# Fitting a minibinder to the small subunit of 3-isopropylmalate dehydratase

This site on the small subunit of 3-isopropylmalate dehydratase mixes oily side chains with charged and polar ones, across helices and an adjoining loop. A binder must cover the nonpolar surface while compensating the polar groups for the water they lose. Here a 78-residue helical minibinder faces that problem. All structures and changes in binding are computed, not measured.

Target sequence: MNFKGNVWKFGDDVSTDAIIPGKYKFDTLDMDKLARHTMEGIDPNFYDKIEEGDLIVSGKNFGCGSSREQAPLVIKHSGISCVLAEGFSRIFYRNSINVGLPILEVPGISDKVEEGDNLSVDIEEGKIVNLTKDEEYKAEPLPDSMLEVLLSGGLSNYIKKHGGFEWDTK

Starting binder: HKEPFTEEELVEAAKQLIKKYPEIFKEFLKHYDVTEDEMDDSMDLWFLVFLRNNYKNDPKMFEKLRNDLYSDAEIARQ

Structure prediction before any mutation:
Amino acid sequence: MNFKGNVWKFGDDVSTDAIIPGKYKFDTLDMDKLARHTMEGIDPNFYDKIEEGDLIVSGKNFGCGSSREQAPLVIKHSGISCVLAEGFSRIFYRNSINVGLPILEVPGISDKVEEGDNLSVDIEEGKIVNLTKDEEYKAEPLPDSMLEVLLSGGLSNYIKKHGGFEWDTK
Amino acid sequence: HKEPFTEEELVEAAKQLIKKYPEIFKEFLKHYDVTEDEMDDSMDLWFLVFLRNNYKNDPKMFEKLRNDLYSDAEIARQ
Repeated sequence: MNFKGNVWKFGDDVSTDAIIPGKYKFDTLDMDKLARHTMEGIDPNFYDKIEEGDLIVSGKNFGCGSSREQAPLVIKHSGISCVLAEGFSRIFYRNSINVGLPILEVPGISDKVEEGDNLSVDIEEGKIVNLTKDEEYKAEPLPDSMLEVLLSGGLSNYIKKHGGFEWDTK
Repeated sequence: HKEPFTEEELVEAAKQLIKKYPEIFKEFLKHYDVTEDEMDDSMDLWFLVFLRNNYKNDPKMFEKLRNDLYSDAEIARQ
């Protein structure tokens, strides 16, 4: 699972309300429409600026606040390939894996990466190459079970593949 | 032909397995640093992930857990 794209950079304590404002909590079931509001709490034009495959780089405590799965879901459906942060809130981390949004914890990444840098990310190896600066960074690897769920495309897909399908044998 | 189990059926089956294997459930809670009050449907499914990963290299226990899961999911389907 490898990604390549341009960096969109944010700071510390990016809340779920910054990612997707609470006023959209009940607005629609259509994720393609809801994803247009990704990061609207910080940058109202974010969706219009990004390209498919781009990355978010952020600081500490990304996804703090409420436990809404909408937050990682809108990031995934916006076309963002993965989120690299110095740290994630515990609940956002789990919900990202649940919905199949690739994430990695990368110590010190805020000091090393600038907005507009082009990164190549290997999720499985936890390897990040900054193609703009010709630098390499090492992420904290995902635990094996979480990586397996992520590689399946999320918890529901993992369960269809392994939890209900494999033991229905003759 | 059998239909694949739904997510709801597997959630219910996971809840039954938690009751059947309380010591394994305690290990699960420690592993993910969660309390019983934090359990929800997604964590019930993570219990199935935990069971598979912890026992996939123990053929006798894996087969027992798989048979129990299938049996409980069939009951939930009804």

Each mutant is made from, and compared with, the working design, meaning the best so far. Replaced residues always belong to the binder, and the partners they touch belong to the target.

## Helix 3 and its surroundings

Q: Leu45, on binder helix 3, rests against the target's Leu155 and Ile159. What does Leu45 to Ile do to predicted affinity?

A: It lowers it. Ile45 keeps both partners, but the binder's Leu10, Val49 and Asn53 each lose a contact, while its Arg52 gains Trp167. Branching next to the backbone may disturb how the helix sits.

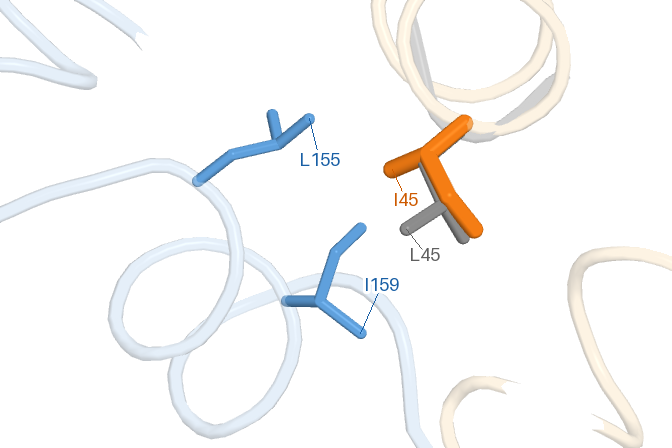
Leu45 to Ile beside target Leu155 and Ile159, with the old side chain gray, the new one orange and target residues blue. Throughout, dashed lines are the polar contacts of just the one model drawn; only those that persist from model to model count as bonds in the text.

Q: The backbone of binder loop residue Asp33 hydrogen-bonds to Arg90, Leu45 meets Leu155 and Ile159, and Leu69 grazes Gly163. Arg52 forms a salt bridge with Glu148 and hydrogen bonds with Tyr158 and His162. How does a mutant with Asp33 to Ile, Leu45 to Gly, Arg52 to His and Leu69 to Lys compare?

A: It is predicted to bind far more weakly. Its placement is too uncertain to reveal contacts. Lost packing, a lost charge pair and glycine in a helix are all plausible causes.

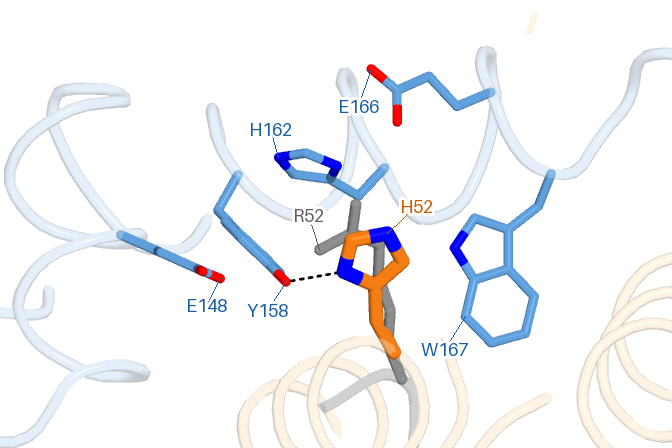
Arg52 to His, with target Glu148, Tyr158 and His162.

Q: Binder Lys2 has no lasting partner, Glu7 hydrogen-bonds to Ser156, and Arg52 engages Glu148, Tyr158 and His162. What is predicted for Lys2 to Ala, Glu7 to Ser and Arg52 to Tyr?

A: Decline, and a steep one. Ala2 and Ser7 hold no partner, and Tyr52 lies against His162 and Trp167 without arginine's polar bonds. A new hydrogen bond from binder Asn53 to Tyr158 apparently cannot cover these losses.

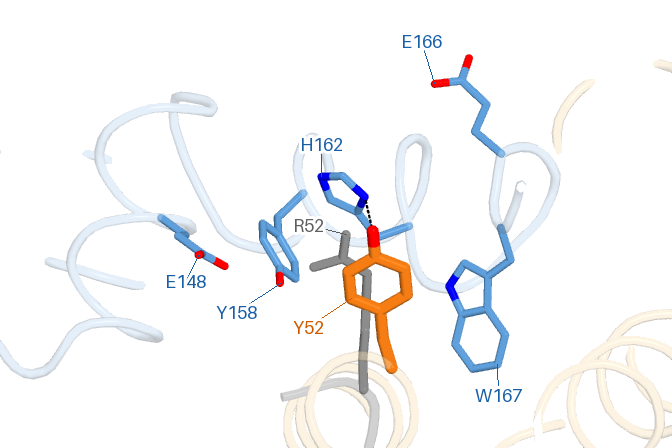
Arg52 to Tyr, with target Glu148, His162 and Trp167.

Q: Val49, on binder helix 3, touches Val149 and Tyr158. Does Val49 to Leu build on the working design or undermine it?

A: It undermines predicted binding. Leu49 keeps only Tyr158, and binder Arg52 trades His162 for Trp167. The longer side chain probably crowds a snug spot.

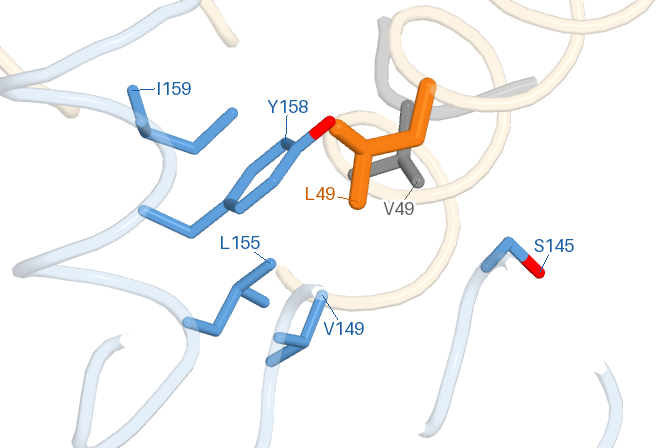
Val49 to Leu, with target Val149 and Tyr158.

## Around the target's Ser145 and Glu148

Q: Binder Tyr32 hydrogen-bonds to Ser145 and touches Met146, Asn53 touches Ser145, and Phe62 has no regular partner. Is affinity likely to rise or fall with Tyr32 to Phe, Asn53 to Phe and Phe62 to Arg?

A: It is predicted to rise, and all three are carried forward. Phe32 keeps only Met146, Phe53 spreads across Asp144, Ser145, Glu148 and Tyr158, and binder Arg62 and Arg52 both reach Trp167. Broader packing probably outweighs the lost hydrogen bond, though no replacement can be credited alone.

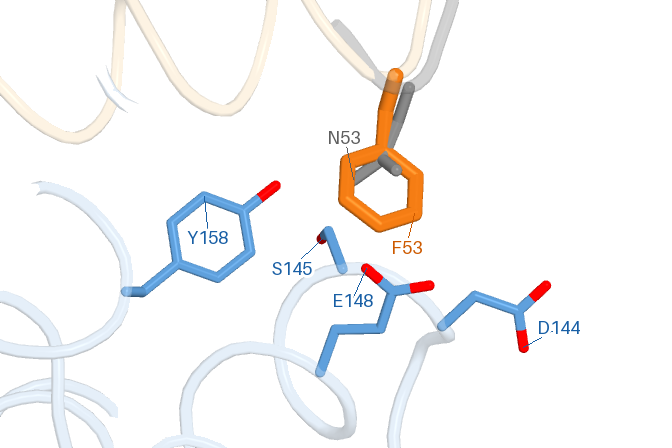
Asn53 to Phe, with target Asp144, Ser145, Glu148 and Tyr158.

Q: Phe32 and Phe53 sit as just described, and Arg52 retains its polar bonds. How does a mutant with Phe32 to Tyr, Arg52 to Lys and Phe53 to Met bind?

A: More weakly, by prediction. Tyr32 regains its bond to Ser145, but Lys52 merely leans on His162 and Trp167, and Met53 covers only Ser145 and Glu148. Positive charge alone seems unable to reproduce the bonds of arginine's broad guanidinium group.

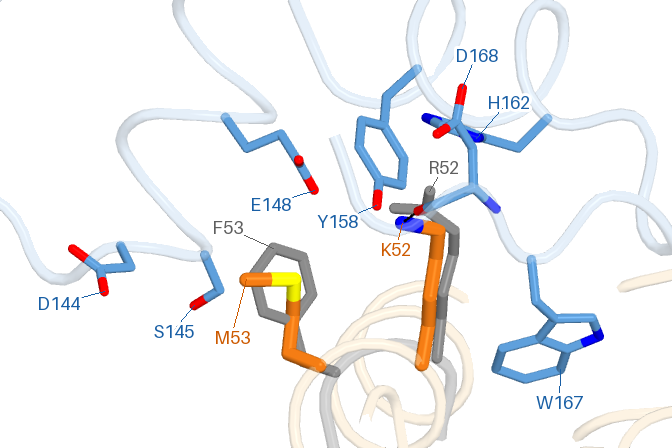
Arg52 to Lys and Phe53 to Met, with target Ser145, Glu148, Tyr158 and His162.

## Helix 1 and the start of helix 3

Q: Asp44, early in binder helix 3, makes no persistent target contact. What word sums up the predicted effect of Asp44 to Thr?

A: Improvement, so Thr44 joins the working design. It has no lasting partner either, and the contacts leave the gain unexplained.

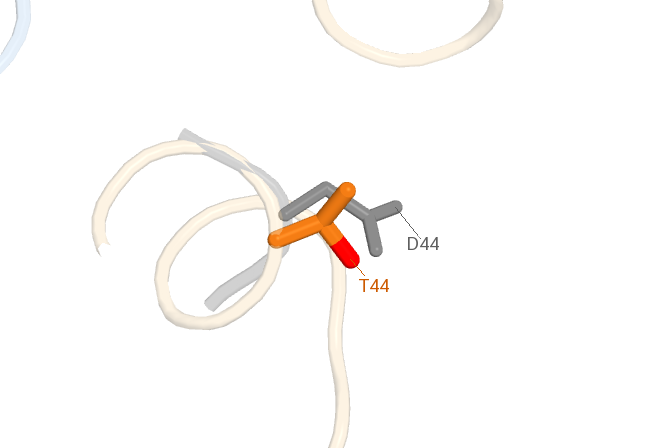
Asp44 to Thr, with no target residue near enough to draw.

Q: Binder Glu7 hydrogen-bonds to Ser156, Leu10 touches Gly163, Phe32 touches Met146, and Ser42 now only brushes Asn98 and Leu155. Do Glu7 to Leu, Leu10 to Ala, Phe32 to Val and Ser42 to Lys build on the working design or undermine it?

A: Together they undermine modelled binding. Leu7 meets Ser156 and Ile159, and Lys42 touches Leu155 and forms a salt bridge with the target's Glu69. However, Ala10 only grazes Ile159, as Val32 does Arg94. Shrinking those side chains may cost more than the new contacts return.

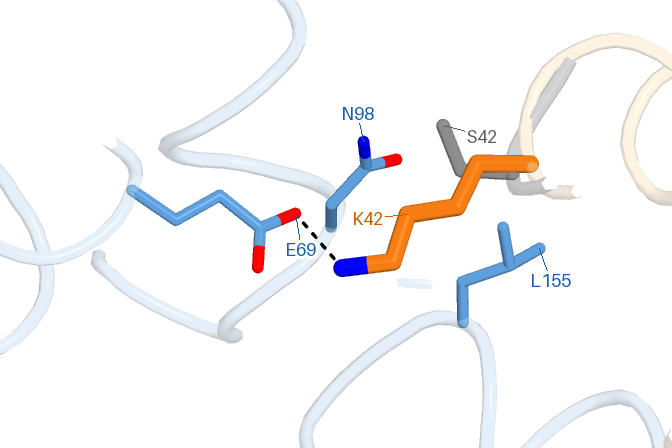
Ser42 to Lys, with target Glu69, Asn98 and Leu155.

## The target's His162 and the loop beyond

Q: Besides its salt bridge and hydrogen bonds, binder Arg52 rests on His162 and Trp167. What does Arg52 to Ile do to affinity?

A: It sharply lowers the predicted affinity. Ile52 touches Tyr158 and His162 but cannot form the polar bonds. The binder shifts, its Leu10 reaching Phe165 while Glu7 loses Ser156 and Phe53 loses Tyr158. This suggests that arginine helps position the whole binder.

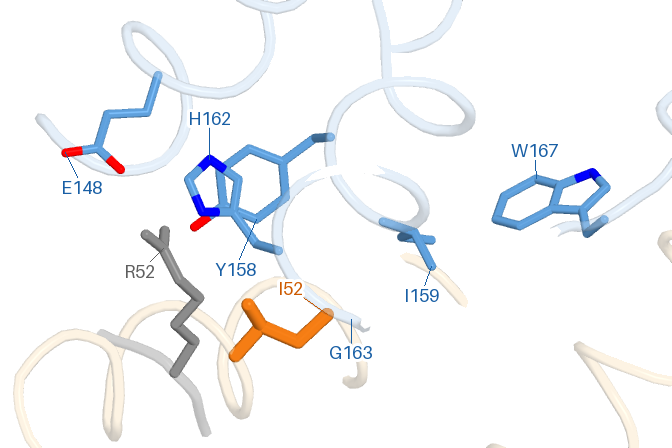
Arg52 to Ile, with target Glu148, Tyr158 and His162.

Q: Binder His1 and Pro59 lack steady partners, and Leu10 touches Gly163. Tyr70 lies against Gly164 and Phe165 and hydrogen-bonds to their backbone. Is a mutant with His1 to Asn, Leu10 to Tyr, Pro59 to Glu and Tyr70 to Arg likely to gain or lose affinity?

A: It is expected to gain, and all four are kept. Asn1, Glu59 and Arg70 make no lasting contact, while Tyr10 covers Ile159 and Gly163 and hydrogen-bonds to the Gly164 backbone. Tyr10 may take over Tyr70's hold on the loop, but its contribution is not isolated.

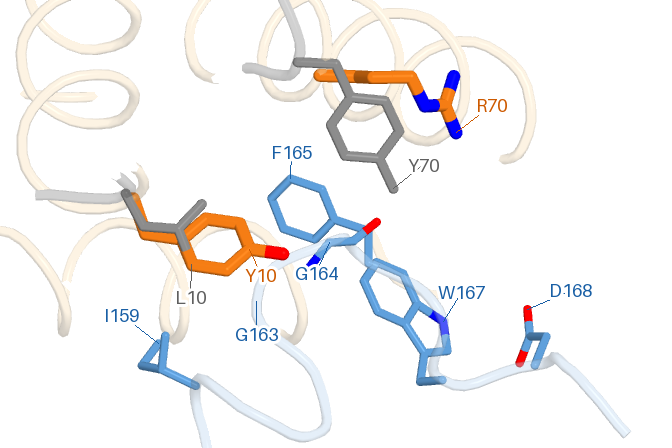
Leu10 to Tyr and Tyr70 to Arg, with target Ile159, Gly163, Gly164 and Phe165.

Q: Binder Arg52 still bonds to Glu148, Tyr158 and His162. How does Arg52 to Leu compare with the working design?

A: It is predicted to bind more weakly. Leu52 nestles among Tyr158, His162, Phe165 and Trp167, with a backbone hydrogen bond to Trp167, and binder Leu65 reaches Phe165. The added contacts apparently fall short of replacing arginine's side-chain bonds.

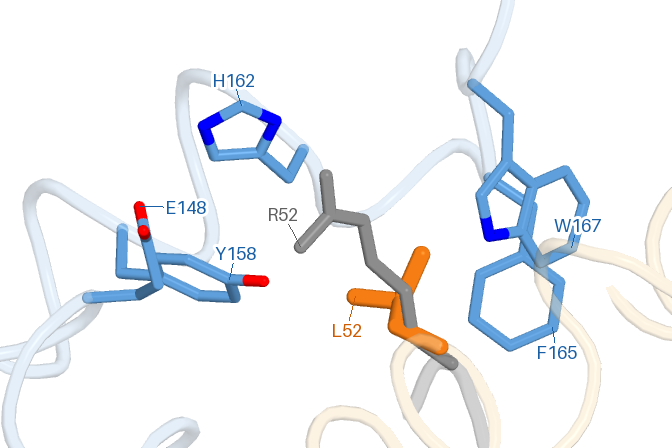
Arg52 to Leu, with target Tyr158, His162, Phe165 and Trp167.

Q: Binder Phe32 touches Met146, Leu51 has no regular partner, and Leu69, on helix 4, now meets Phe165. What is predicted for Phe32 to Tyr, Leu51 to Val and Leu69 to Thr?

A: Decline. Tyr32 keeps Met146, and Val51 and Thr69 both touch Phe165, but binder Trp46 loses Ser145 and Arg52 loses its hydrogen bond to His162. Valine and threonine suit helices less well than leucine and may unsettle the fit.

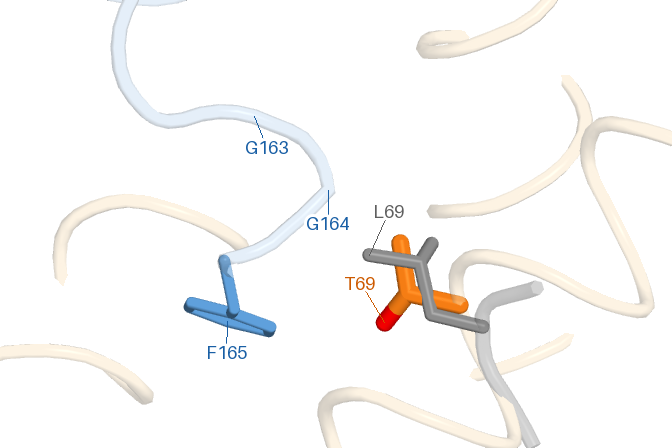
Leu69 to Thr, with target Gly163, Gly164 and Phe165.

## The nonpolar patch and its borders

Q: Binder Leu45 still rests on Leu155 and Ile159. Does Leu45 to Met build on the working design or undermine it?

A: Neither: predicted binding roughly keeps pace, and Leu45 stays. Met45 touches the same pair. Its flexible chain probably adapts to a space that suits isoleucine less well.

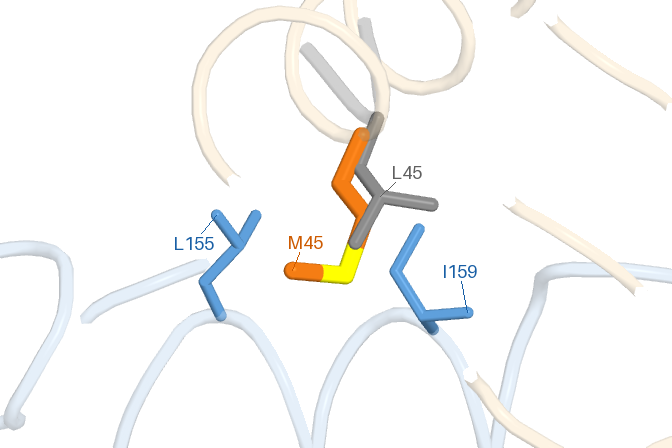
Leu45 to Met, with target Leu155 and Ile159.

Q: Binder Tyr10 holds Ile159, Gly163 and Gly164, Ser42 brushes Asn98 and Leu155, and Arg52 bonds to Glu148, Tyr158 and His162. Is affinity likely to rise or fall with Tyr10 to Glu, Ser42 to Gly and Arg52 to Asn?

A: It is predicted to fall a long way. Glu10 touches only Phe165, and Gly42 skims Leu155. Asn52 keeps the Tyr158 bond and Trp167 contact but loses Glu148 and His162. These losses, perhaps with a helix loosened by glycine, seem to outweigh new contacts elsewhere, including a salt bridge from binder Arg70 to Glu166.

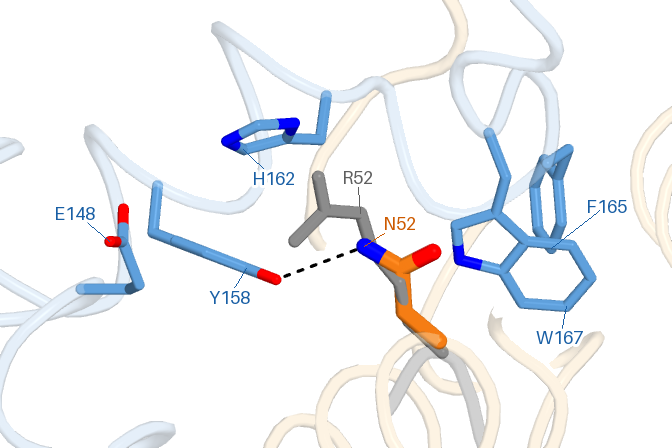
Arg52 to Asn, with target Glu148, Tyr158, His162 and Trp167.

Q: Binder Phe32 meets Met146, Leu69 meets Phe165, and Arg52 has its usual polar partners. What do Phe32 to Leu, Arg52 to Lys and Leu69 to Thr do to affinity?

A: They lower the computed affinity. Leu32 scarcely reaches Arg90 and Met146, Lys52 keeps only Trp167, and Thr69 loses Phe165. Lysine again misses arginine's bonds, though thinner packing may share the blame.

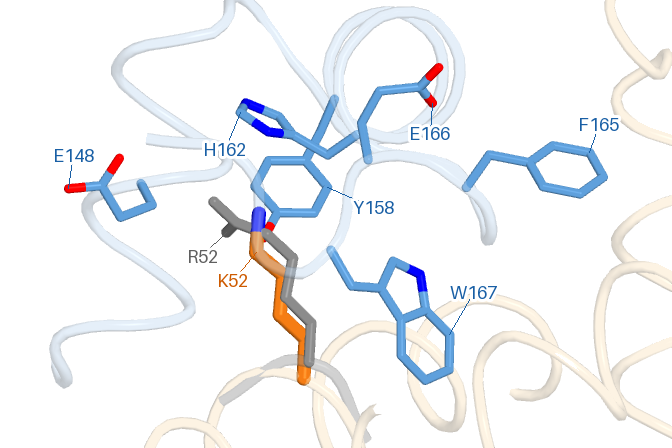
Arg52 to Lys, with target Glu148, His162 and Trp167.

## The whole interface

The best design carries Tyr32 to Phe, Asn53 to Phe, Phe62 to Arg, Asp44 to Thr, His1 to Asn, Leu10 to Tyr, Pro59 to Glu and Tyr70 to Arg. It is predicted to bind far better than the start, with a confidently modelled interface.

Final binder: NKEPFTEEEYVEAAKQLIKKYPEIFKEFLKHFDVTEDEMDDSMTLWFLVFLRFNYKNDEKMREKLRNDLRSDAEIARQ

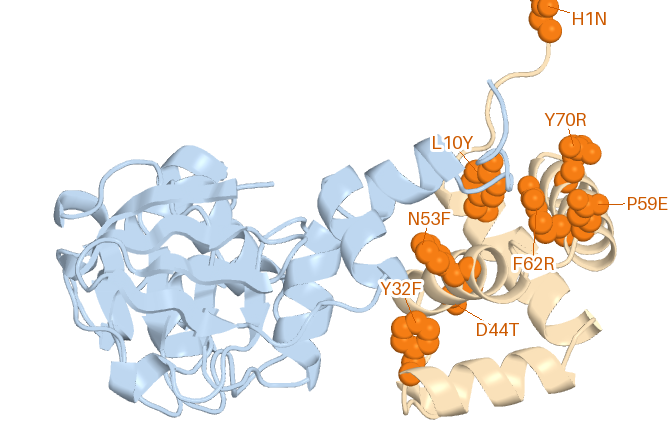
The final complex, with the target pale blue, the binder pale orange and side chains that differ from the start as orange spheres.

The predictions favor an interface built on binder helix 3, with arginine at position 52 joining the target's Glu148, Tyr158 and His162. Every mutant lacking it fares worse, although only isoleucine and leucine are tested alone. They also favor leucine or methionine at 45 against Leu155 and Ile159, and compact valine at 49. Binder Trp46, never varied, lies among Ile97, Met146, Val149 and Leu155 and hydrogen-bonds to Asn98.

Around this core, the evidence comes from combined replacements. It favors binder Phe32 on Met146, Phe53 over Asp144, Ser145 and Glu148, and Tyr10, Arg62 and Leu69 along the target's loop. Thr44 is favored on its own, for no visible reason.

The predictions argue against isoleucine at 45 and leucine at 49 and, less directly, against glycine in helix 3 or smaller side chains at 10, 32 and 69. Above all, they disfavor trading Arg52's polar bonds for extra nonpolar contact.